How does a binder grip a row of β-strands where greasy side chains, exposed backbone and acidic groups lie side by side? Each calls for a different chemical partner, and any polar group buried without one pays for the water it loses. That is the problem posed by our target, a DUF4926 domain-containing protein from an unclassified Nostoc.

The target sequence: MSYSIADDEHETVMVRIGEIVQYIDNYGMQSEGEILSVDSDLNMLYVADGGLIATLSWIHADQLIGD

The starting binder, a nanobody: QVQLVESGGGSVQAGGSLRLSCAASGNTDSIVFMGWFRQAPGKEREGVAALKTSNGRTYYADSVKGRFTVSLDNAKNTVYLQMNSLKPEDTALYYCAALTPDEDDPDSTTKTYNYWGQGTQVTVSA

A model of the two together, with the target as the first chain:
């Protein structure tokens, strides 16, 4: 299922649950994570970020980075 | 609502092998990651290996790469840590951990492993 979310610059992106995205994490580091859920009203995504210390985080659409 | 039980620890001489098991029960469908951690006396707990349950992707500490392998048996909800070429510095209490979405804490912005086993001791003699 696709969701439409917008960053602070009003640029709309389409995302899907299960999609792997590149983003800036809540500590300012570039990372990648799988979208588990989307809150379209808040323009936020719940991402599963792997690694030796794995995390689940709510991030804002502004934190997404493109290739 | 997830319980984790480790087994397989023991004593072995350097160069030997052990296989740790971690059986998960309860709401196991909610587990997104499973990981292995270890803590030696007087040291901080450190990550050893982790596995993403949806696709089987694995992650390893540099100190164990090439020697340890993490794997998952989905049918038994059991994660394994195969430890080969063991060294005395691998001596530690090894913990299994699981990371699930916390449906009772919607305001949490970032979380990490929220379920832990009791630990199983691994002792490697020179």
């Amino acid at each position: 299922m696709s969701y439409s979310i917008a960053d602070d610059e009003h640029e709309t992106v389409m995302v899907r649950i299960g999609e792997i995205v590149q983003y800036i994490d809540n500590y300012g580091m570039q990372s990648e994570g799988e979208i588990l859920s989307v809150d379209s009203d808040l323009n936020m995504l719940y991402v599963a970020d792997g690694g030796l210390i794995a995390t689940l985080s709510w991030i804002h659409a502004d934190q997404l980075i493109g290739d | 609502q997830v319980q984790l039980v480790e087994s397989g620890g023991g004593s072995v001489q350097a160069g030997g092998s052990l296989r740790l098991s971690c059986a998960a029960s309860g709401n196991t469908d909610s587990i997104v990651f499973m990981g292995w951690f270890r803590q030696a006396p007087g040291k901080e707990r450190e990550g050893v290996a982790a596995l993403k349950t949806s696709n089987g992707r694995t992650y390893y500490a540099d100190s164990v790469k090439g020697r340890f392998t993490v794997s998952l048996d989905n049918a038994k909800n059991t994660v394994y840590l195969q430890m080969n070429s063991l060294k005395p510095e691998d001596t530690a209490l090894y913990y299994c951990a699981a990371l699930t979405p916390d449906e009772d804490d919607p305001d949490s912005t970032t979380k990490t492993y929220n379920y832990w086993g009791q630990g199983t001791q691994v002792t490697v003699s020179a």

Every structure and outcome here comes from computational prediction, not measurement. Numbering runs sequentially along each chain, without an antibody scheme. Substitutions are always in the binder, and each variant is compared with the baseline, the best design so far.

Q: In CDR3, Thr110 hydrogen-bonds to target Asn26 and Ser57 and rests against Thr55 and Ser57. Would T110K be worth keeping?

A: No, predicted binding declines. Lysine keeps the packing and forms a salt bridge with target Asp25, but both hydrogen bonds go. The ion pair probably cannot repay the loss of a well-placed hydroxyl.

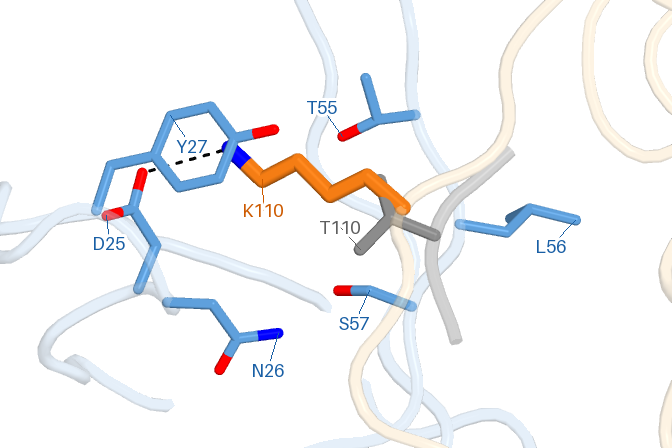
T110K near target Asp25, Asn26 and Ser57, with the old side chain gray, the new one orange and target residues blue. The close-ups each come from a single predicted structure, whose polar contacts are dashed; the text follows the consensus of the predictions, so the two can differ.

Q: Its neighbor Lys111 pairs backbone to backbone with target Leu56 and leans on that residue. Does K111N weaken or strengthen the association?

A: Neither, in the model. Asparagine keeps the backbone bond but gives up the packing, while binder Val32 gains contact with target Leu36. The lysine's charge appears dispensable.

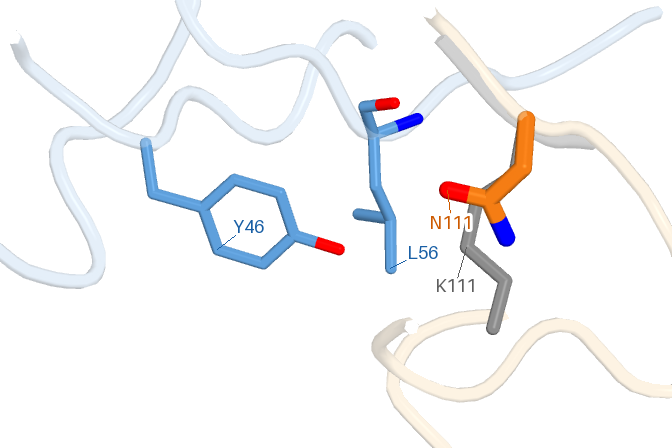
K111N beside target Tyr46 and Leu56.

Q: Val32 in CDR1 only grazes target Leu36, Ala48 and Leu56, while Arg57 in CDR2 forms a salt bridge with target Glu32. Does V32F/R57T improve on the baseline?

A: No, computed binding falls. Phenylalanine settles against both leucines, but threonine makes no lasting contact, and binder Phe33 loses target Asp49. The missing salt bridge or crowding by the new ring could be responsible.

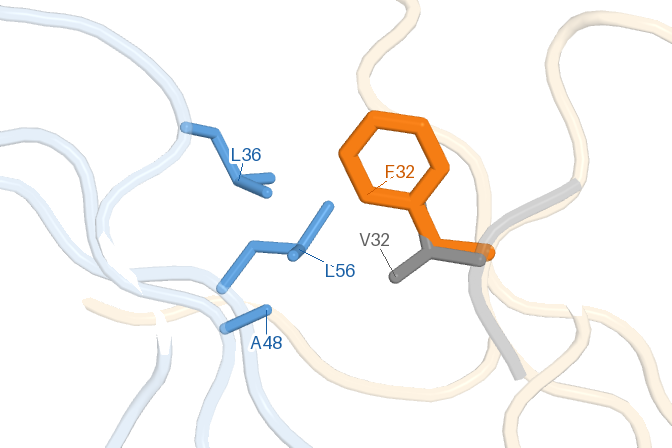
V32F with target Leu36, Ala48 and Leu56.

Q: Lys52 in CDR2 lies against target Glu34 and forms a salt bridge with it. Is K52H an improvement?

A: No, predicted binding is neither better nor worse. Histidine hydrogen-bonds to the same glutamate, so a polar partner seems sufficient. We keep lysine.

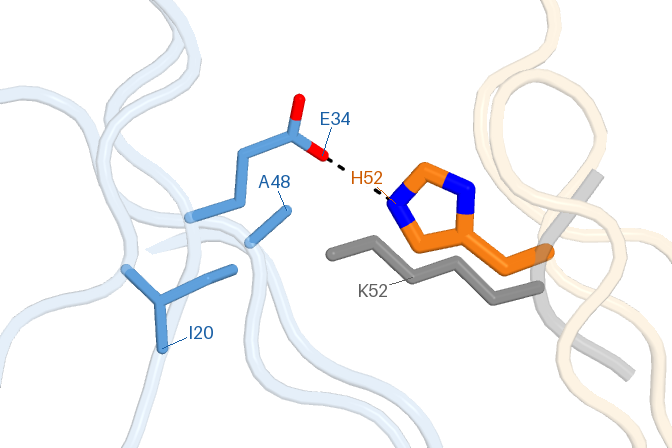
K52H with target Ile20, Glu34 and Ala48.

Q: Tyr59 in CDR2 covers target Gly50 and Gly51, and Tyr113 in CDR3 touches target Ala54. Would Y59E/Y113H make a stronger or weaker binder?

A: Much weaker, by prediction. The model finds no reliable bound arrangement, so there are no new contacts to read. Adding an acid near an already acidic surface may hurt, but we cannot separate the two substitutions.

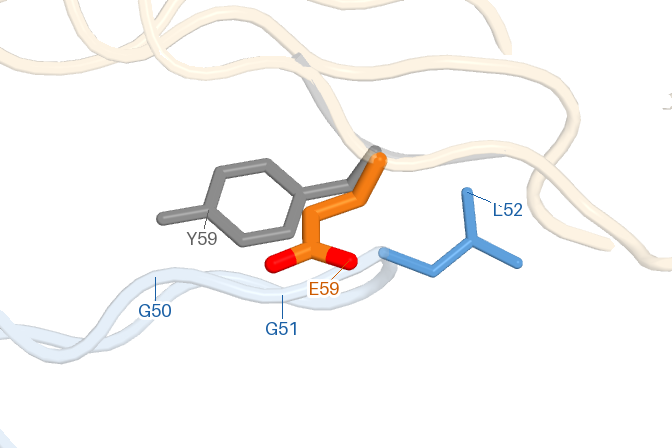
Y59E, laid onto the earlier design's pose, near target Gly50, Gly51 and Leu52.

Q: Return to Lys111, with its backbone bond and packing against target Leu56. Is K111I worse than the baseline?

A: No, it is predicted to bind better, and it becomes the baseline. Isoleucine keeps both interactions, and binder Glu103 now meets target Tyr46. A compact, β-branched hydrocarbon plausibly suits both the strand geometry and the neighboring leucine.

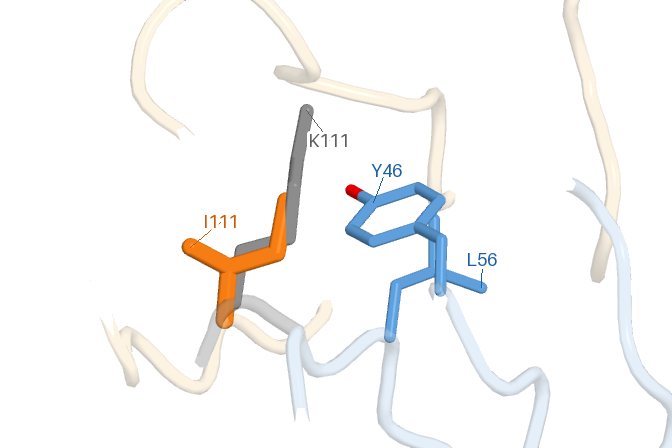
K111I beside target Tyr46 and Leu56.

Q: Tyr59 covers the target's two glycines, and Pro106 in CDR3 rests on target Leu42 and Trp58. Should we adopt Y59Q/P106W?

A: No, modelled binding declines. Glutamine touches only Gly51, tryptophan merely brushes target Asp39, and binder Asp102 and Glu103 both lose target Tyr46. Perhaps the bulky ring unsettles CDR3, though either substitution could contribute.

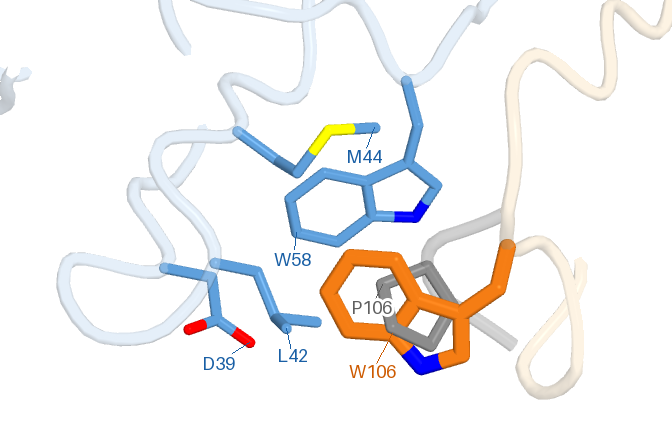
P106W near target Asp39, Leu42 and Trp58.

Q: Asp107 in CDR3 has no persistent partner, while Ile111 bonds to and rests on target Leu56. Does D107S/I111F weaken or strengthen the association?

A: It weakens it greatly in the prediction. Serine finds no partner either. Phenylalanine keeps the backbone bond without the packing, and binder Glu103 leaves target Tyr46. The ring may fit poorly, although Asp107 could also matter to loop shape.

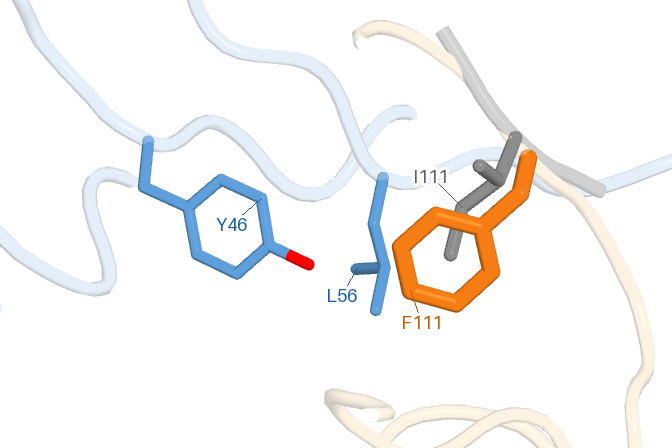
I111F beside target Tyr46 and Leu56.

Q: Asp107 sits free of the target, whereas Thr110 hydrogen-bonds to target Asn26 and Ser57 and touches Tyr27 and Thr55. Does D107G/T110L improve binding?

A: No, predicted binding drops sharply. Glycine makes no lasting contact, and leucine lies against target Thr55 and Ser57 with no way to replace the hydrogen bonds. That echoes T110K, though glycine may also loosen the loop.

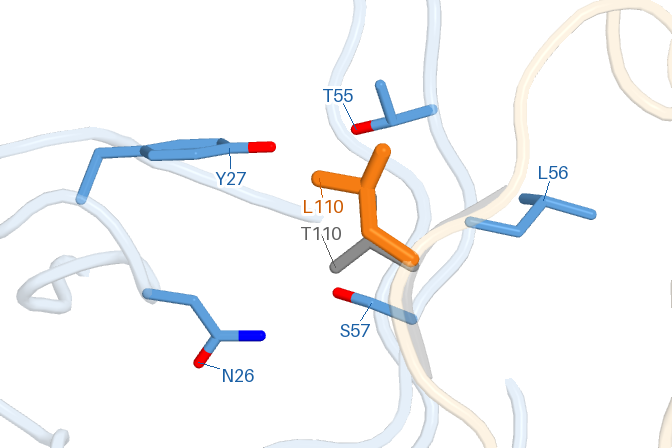
T110L with target Asn26, Tyr27, Thr55 and Ser57.

Q: In CDR3, Ser108 skims target Trp58, and Thr109 pairs with that residue's backbone. Does S108T/T109L represent an improvement?

A: Yes, a predicted improvement, and our new baseline. Leu109 keeps the backbone bond, Thr108 has no stable contact, and binder Thr110 gains packing on target Ser57. Yet binder Asp102 and Glu103 lose target Tyr46, and binder Pro106 loses target Leu42. These contacts do not explain the gain.

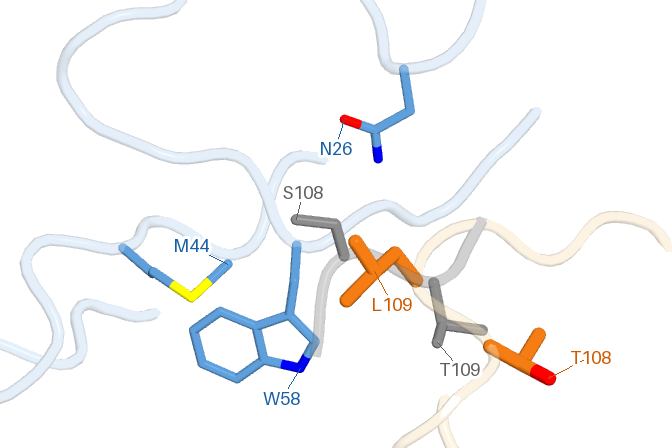
S108T/T109L near target Asn26, Met44 and Trp58.

Q: Ile111 still holds target Leu56 by backbone and side chain. Would I111F alone give a stronger or weaker binder?

A: Far weaker, the model predicts. Both interactions persist, so the contacts offer no explanation. But this time the phenylalanine is the only change, and we can infer that being hydrophobic is not enough here; size or shape probably matters too.

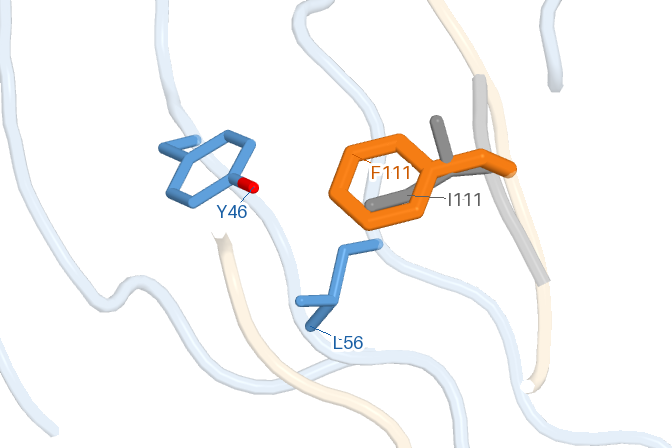
I111F as a single substitution, with target Tyr46 and Leu56.

Q: Thr110 bonds to target Asn26 and Ser57 and nestles against Tyr27 and Thr55, while binder Tyr113 touches target Ala54. Is T110H/Y113F worse than the baseline?

A: Yes, predicted to be far worse, with no trustworthy docking. Histidine may be too large for threonine's niche, but the loss of the tyrosine hydroxyl remains a suspect too.

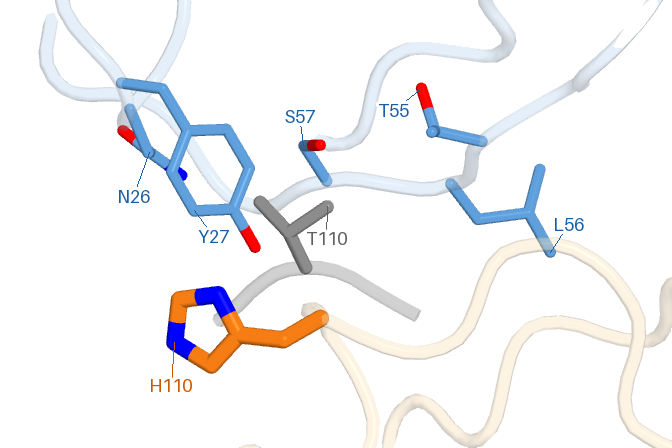
T110H, laid onto the earlier design's pose, near target Asn26, Tyr27, Thr55 and Ser57.

Q: Pro101 in CDR3 sits against target Tyr46 and Leu56, and Ile111 also holds Leu56. Would P101G/I111Q be worth keeping?

A: No, computed binding declines. Glycine hardly reaches either residue, and glutamine keeps only the backbone bond. Binder Asp102 and Glu103 regain target Tyr46, but binder Ala50 and Thr110 lose packing on target Leu52 and Ser57, respectively. Stripping nonpolar cover from Leu56 is a likely cost.

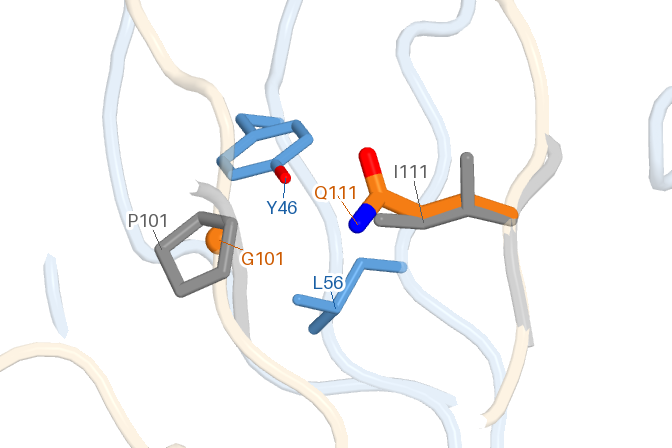
P101G/I111Q around target Tyr46 and Leu56.

Q: In this baseline, neither Asp105 nor Pro106 in CDR3 keeps steady hold of the target. Does D105N/P106R weaken or strengthen the association?

A: It strengthens it in the model, and we carry both forward. Arg106 forms a salt bridge with target Asp39 and lies against Trp58, which Asn105 just brushes. Binder Asp102 and Glu103 regain target Tyr46, and Glu103 hydrogen-bonds to target Ser37, although binder Thr110 and Tyr113 each lose some packing. Removing an acid and adding a base plausibly suits this acidic target; the credit belongs to the pair.

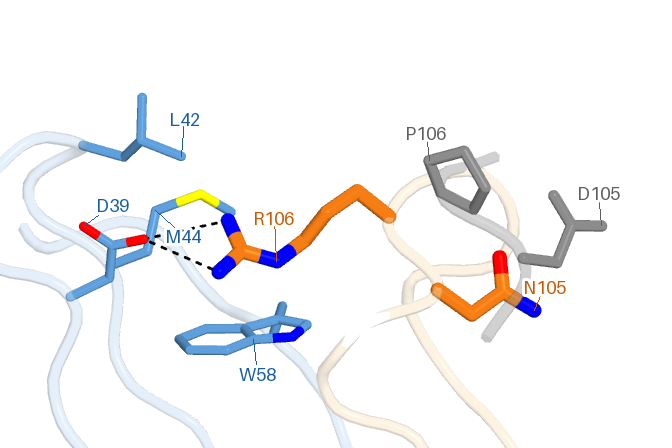
D105N/P106R with target Asp39, Leu42 and Trp58.

Q: Leu109 pairs with the backbone of target Trp58. Does restoring the original residue, L109T, improve on the baseline?

A: No, predicted binding falls. The backbone pairing disappears, binder Thr110 loses both hydrogen bonds, and binder Glu103 loses packing on Trp58. New contacts, including binder Arg106 with target Leu42 and binder Thr108 with target Asn26, apparently do not compensate. Leucine may help position this version of the loop.

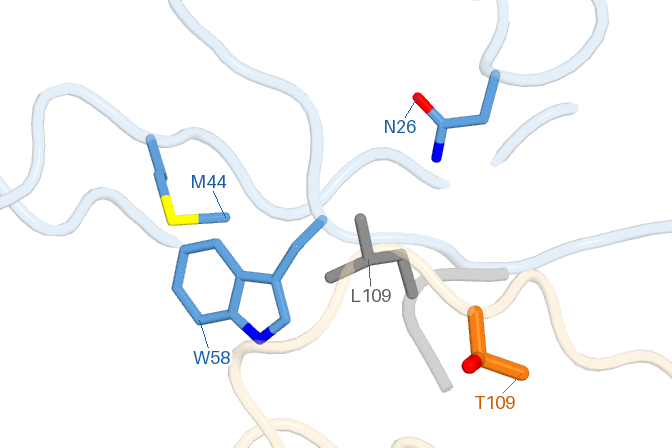
L109T near target Asn26, Met44 and Trp58.

Q: Pro101 now rests on target Leu56. Is P101E an improvement?

A: No, a large predicted regression. Glutamate only skims target Leu36, Tyr46 and Leu56, and binder Asp102 and Glu103 lose their hold on target Tyr46 and Ser37. Like glycine, it gives up proline's rigidity and packing, and it probably pays extra for bringing charge to a greasy patch.

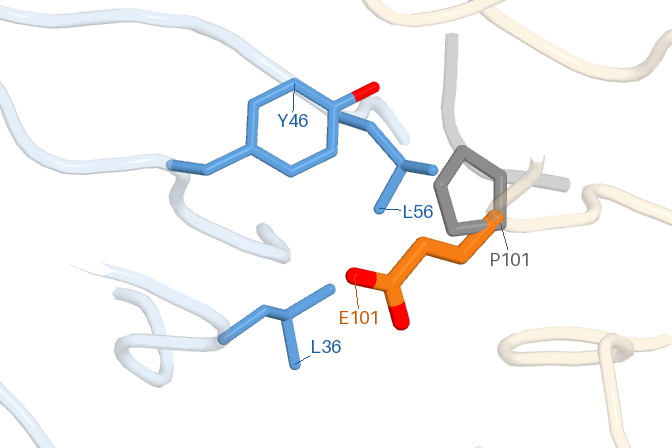
P101E with target Leu36, Tyr46 and Leu56.

Q: Tyr59 still covers target Gly50 and Gly51. Would Y59A make a stronger or weaker binder?

A: Neither; predicted binding is comparable, and tyrosine stays. Alanine touches Gly51, and binder Thr110 regains packing on target Ser57. The ring seems dispensable here, so its removal alone may not explain the earlier pairs that changed this position.

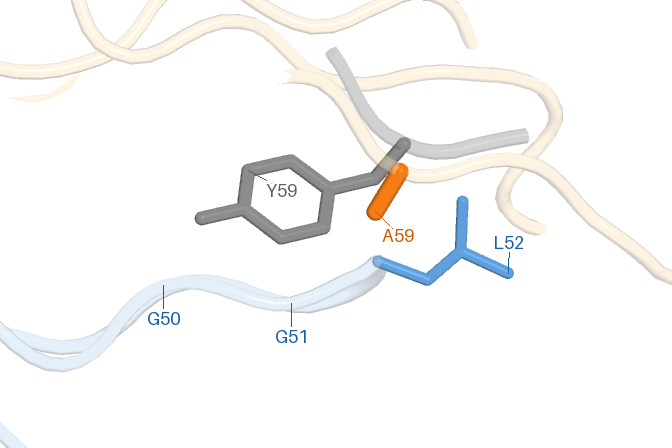
Y59A near target Gly50, Gly51 and Leu52.

Q: Thr100 in CDR3 makes glancing contact with target Leu56, and Leu109 pairs with the backbone of target Trp58. Is T100I/L109I worse than the baseline?

A: Yes, worse in the prediction. The contacts are essentially unchanged and give no reason. Isoleucine is β-branched like threonine, which might matter at binder position 109, but T100I could equally be responsible.

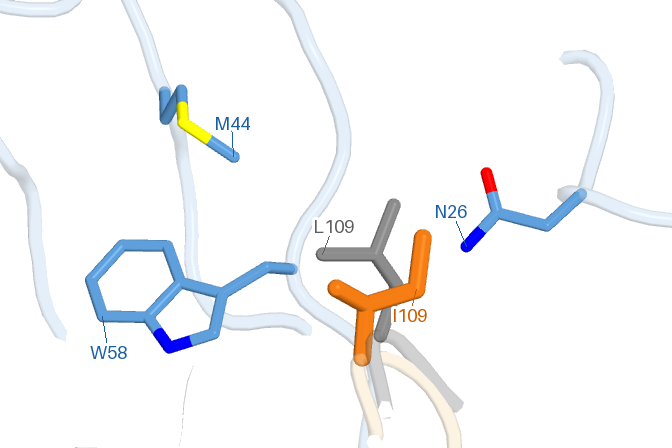
L109I near target Asn26, Met44 and Trp58.

The best design overall carries D105N/P106R/S108T/T109L/K111I. It is predicted to bind far better than the starting nanobody, with a confidently modelled interface.

Its sequence: QVQLVESGGGSVQAGGSLRLSCAASGNTDSIVFMGWFRQAPGKEREGVAALKTSNGRTYYADSVKGRFTVSLDNAKNTVYLQMNSLKPEDTALYYCAALTPDEDNRDTLTITYNYWGQGTQVTVSA

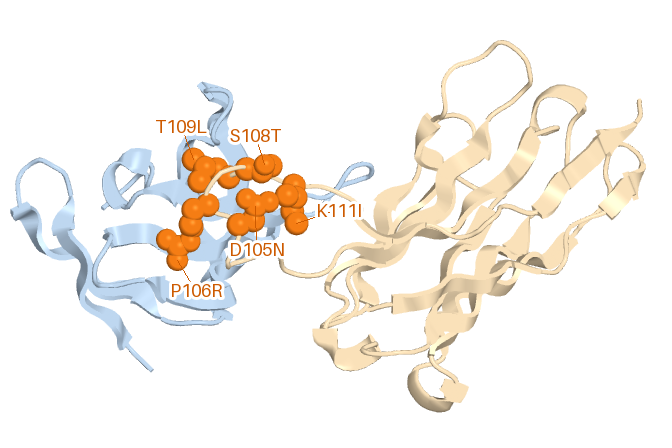
The whole final complex, with the target pale blue, the binder pale orange and side chains that differ from the start as orange spheres.

So what does this target want? The predictions favor a CDR3 that pairs with the target's strand, binder residues 109, 111 and 112 bonding to the backbones of target Trp58, Leu56 and Ala54. Along that stretch they favor leucine at 109, threonine at 110 to hydrogen-bond with target Asn26 and Ser57, and isoleucine at 111, which joins binder Leu99 and Pro101 around target Leu56. They also favor Asn105 together with Arg106, whose positive charge meets target Asp39.

Binder Phe33, Phe37 and Ala50 cover much of the target's loop from Gly50 to Ala54, though their importance is untested. Binder position 52 accepts lysine or histidine opposite target Glu34, and position 59 tolerates alanine. The predictions argue against phenylalanine at 111, an acid at 101, and trading the small hydroxyl-bearing residue at 110 for something larger, even when that buys a salt bridge.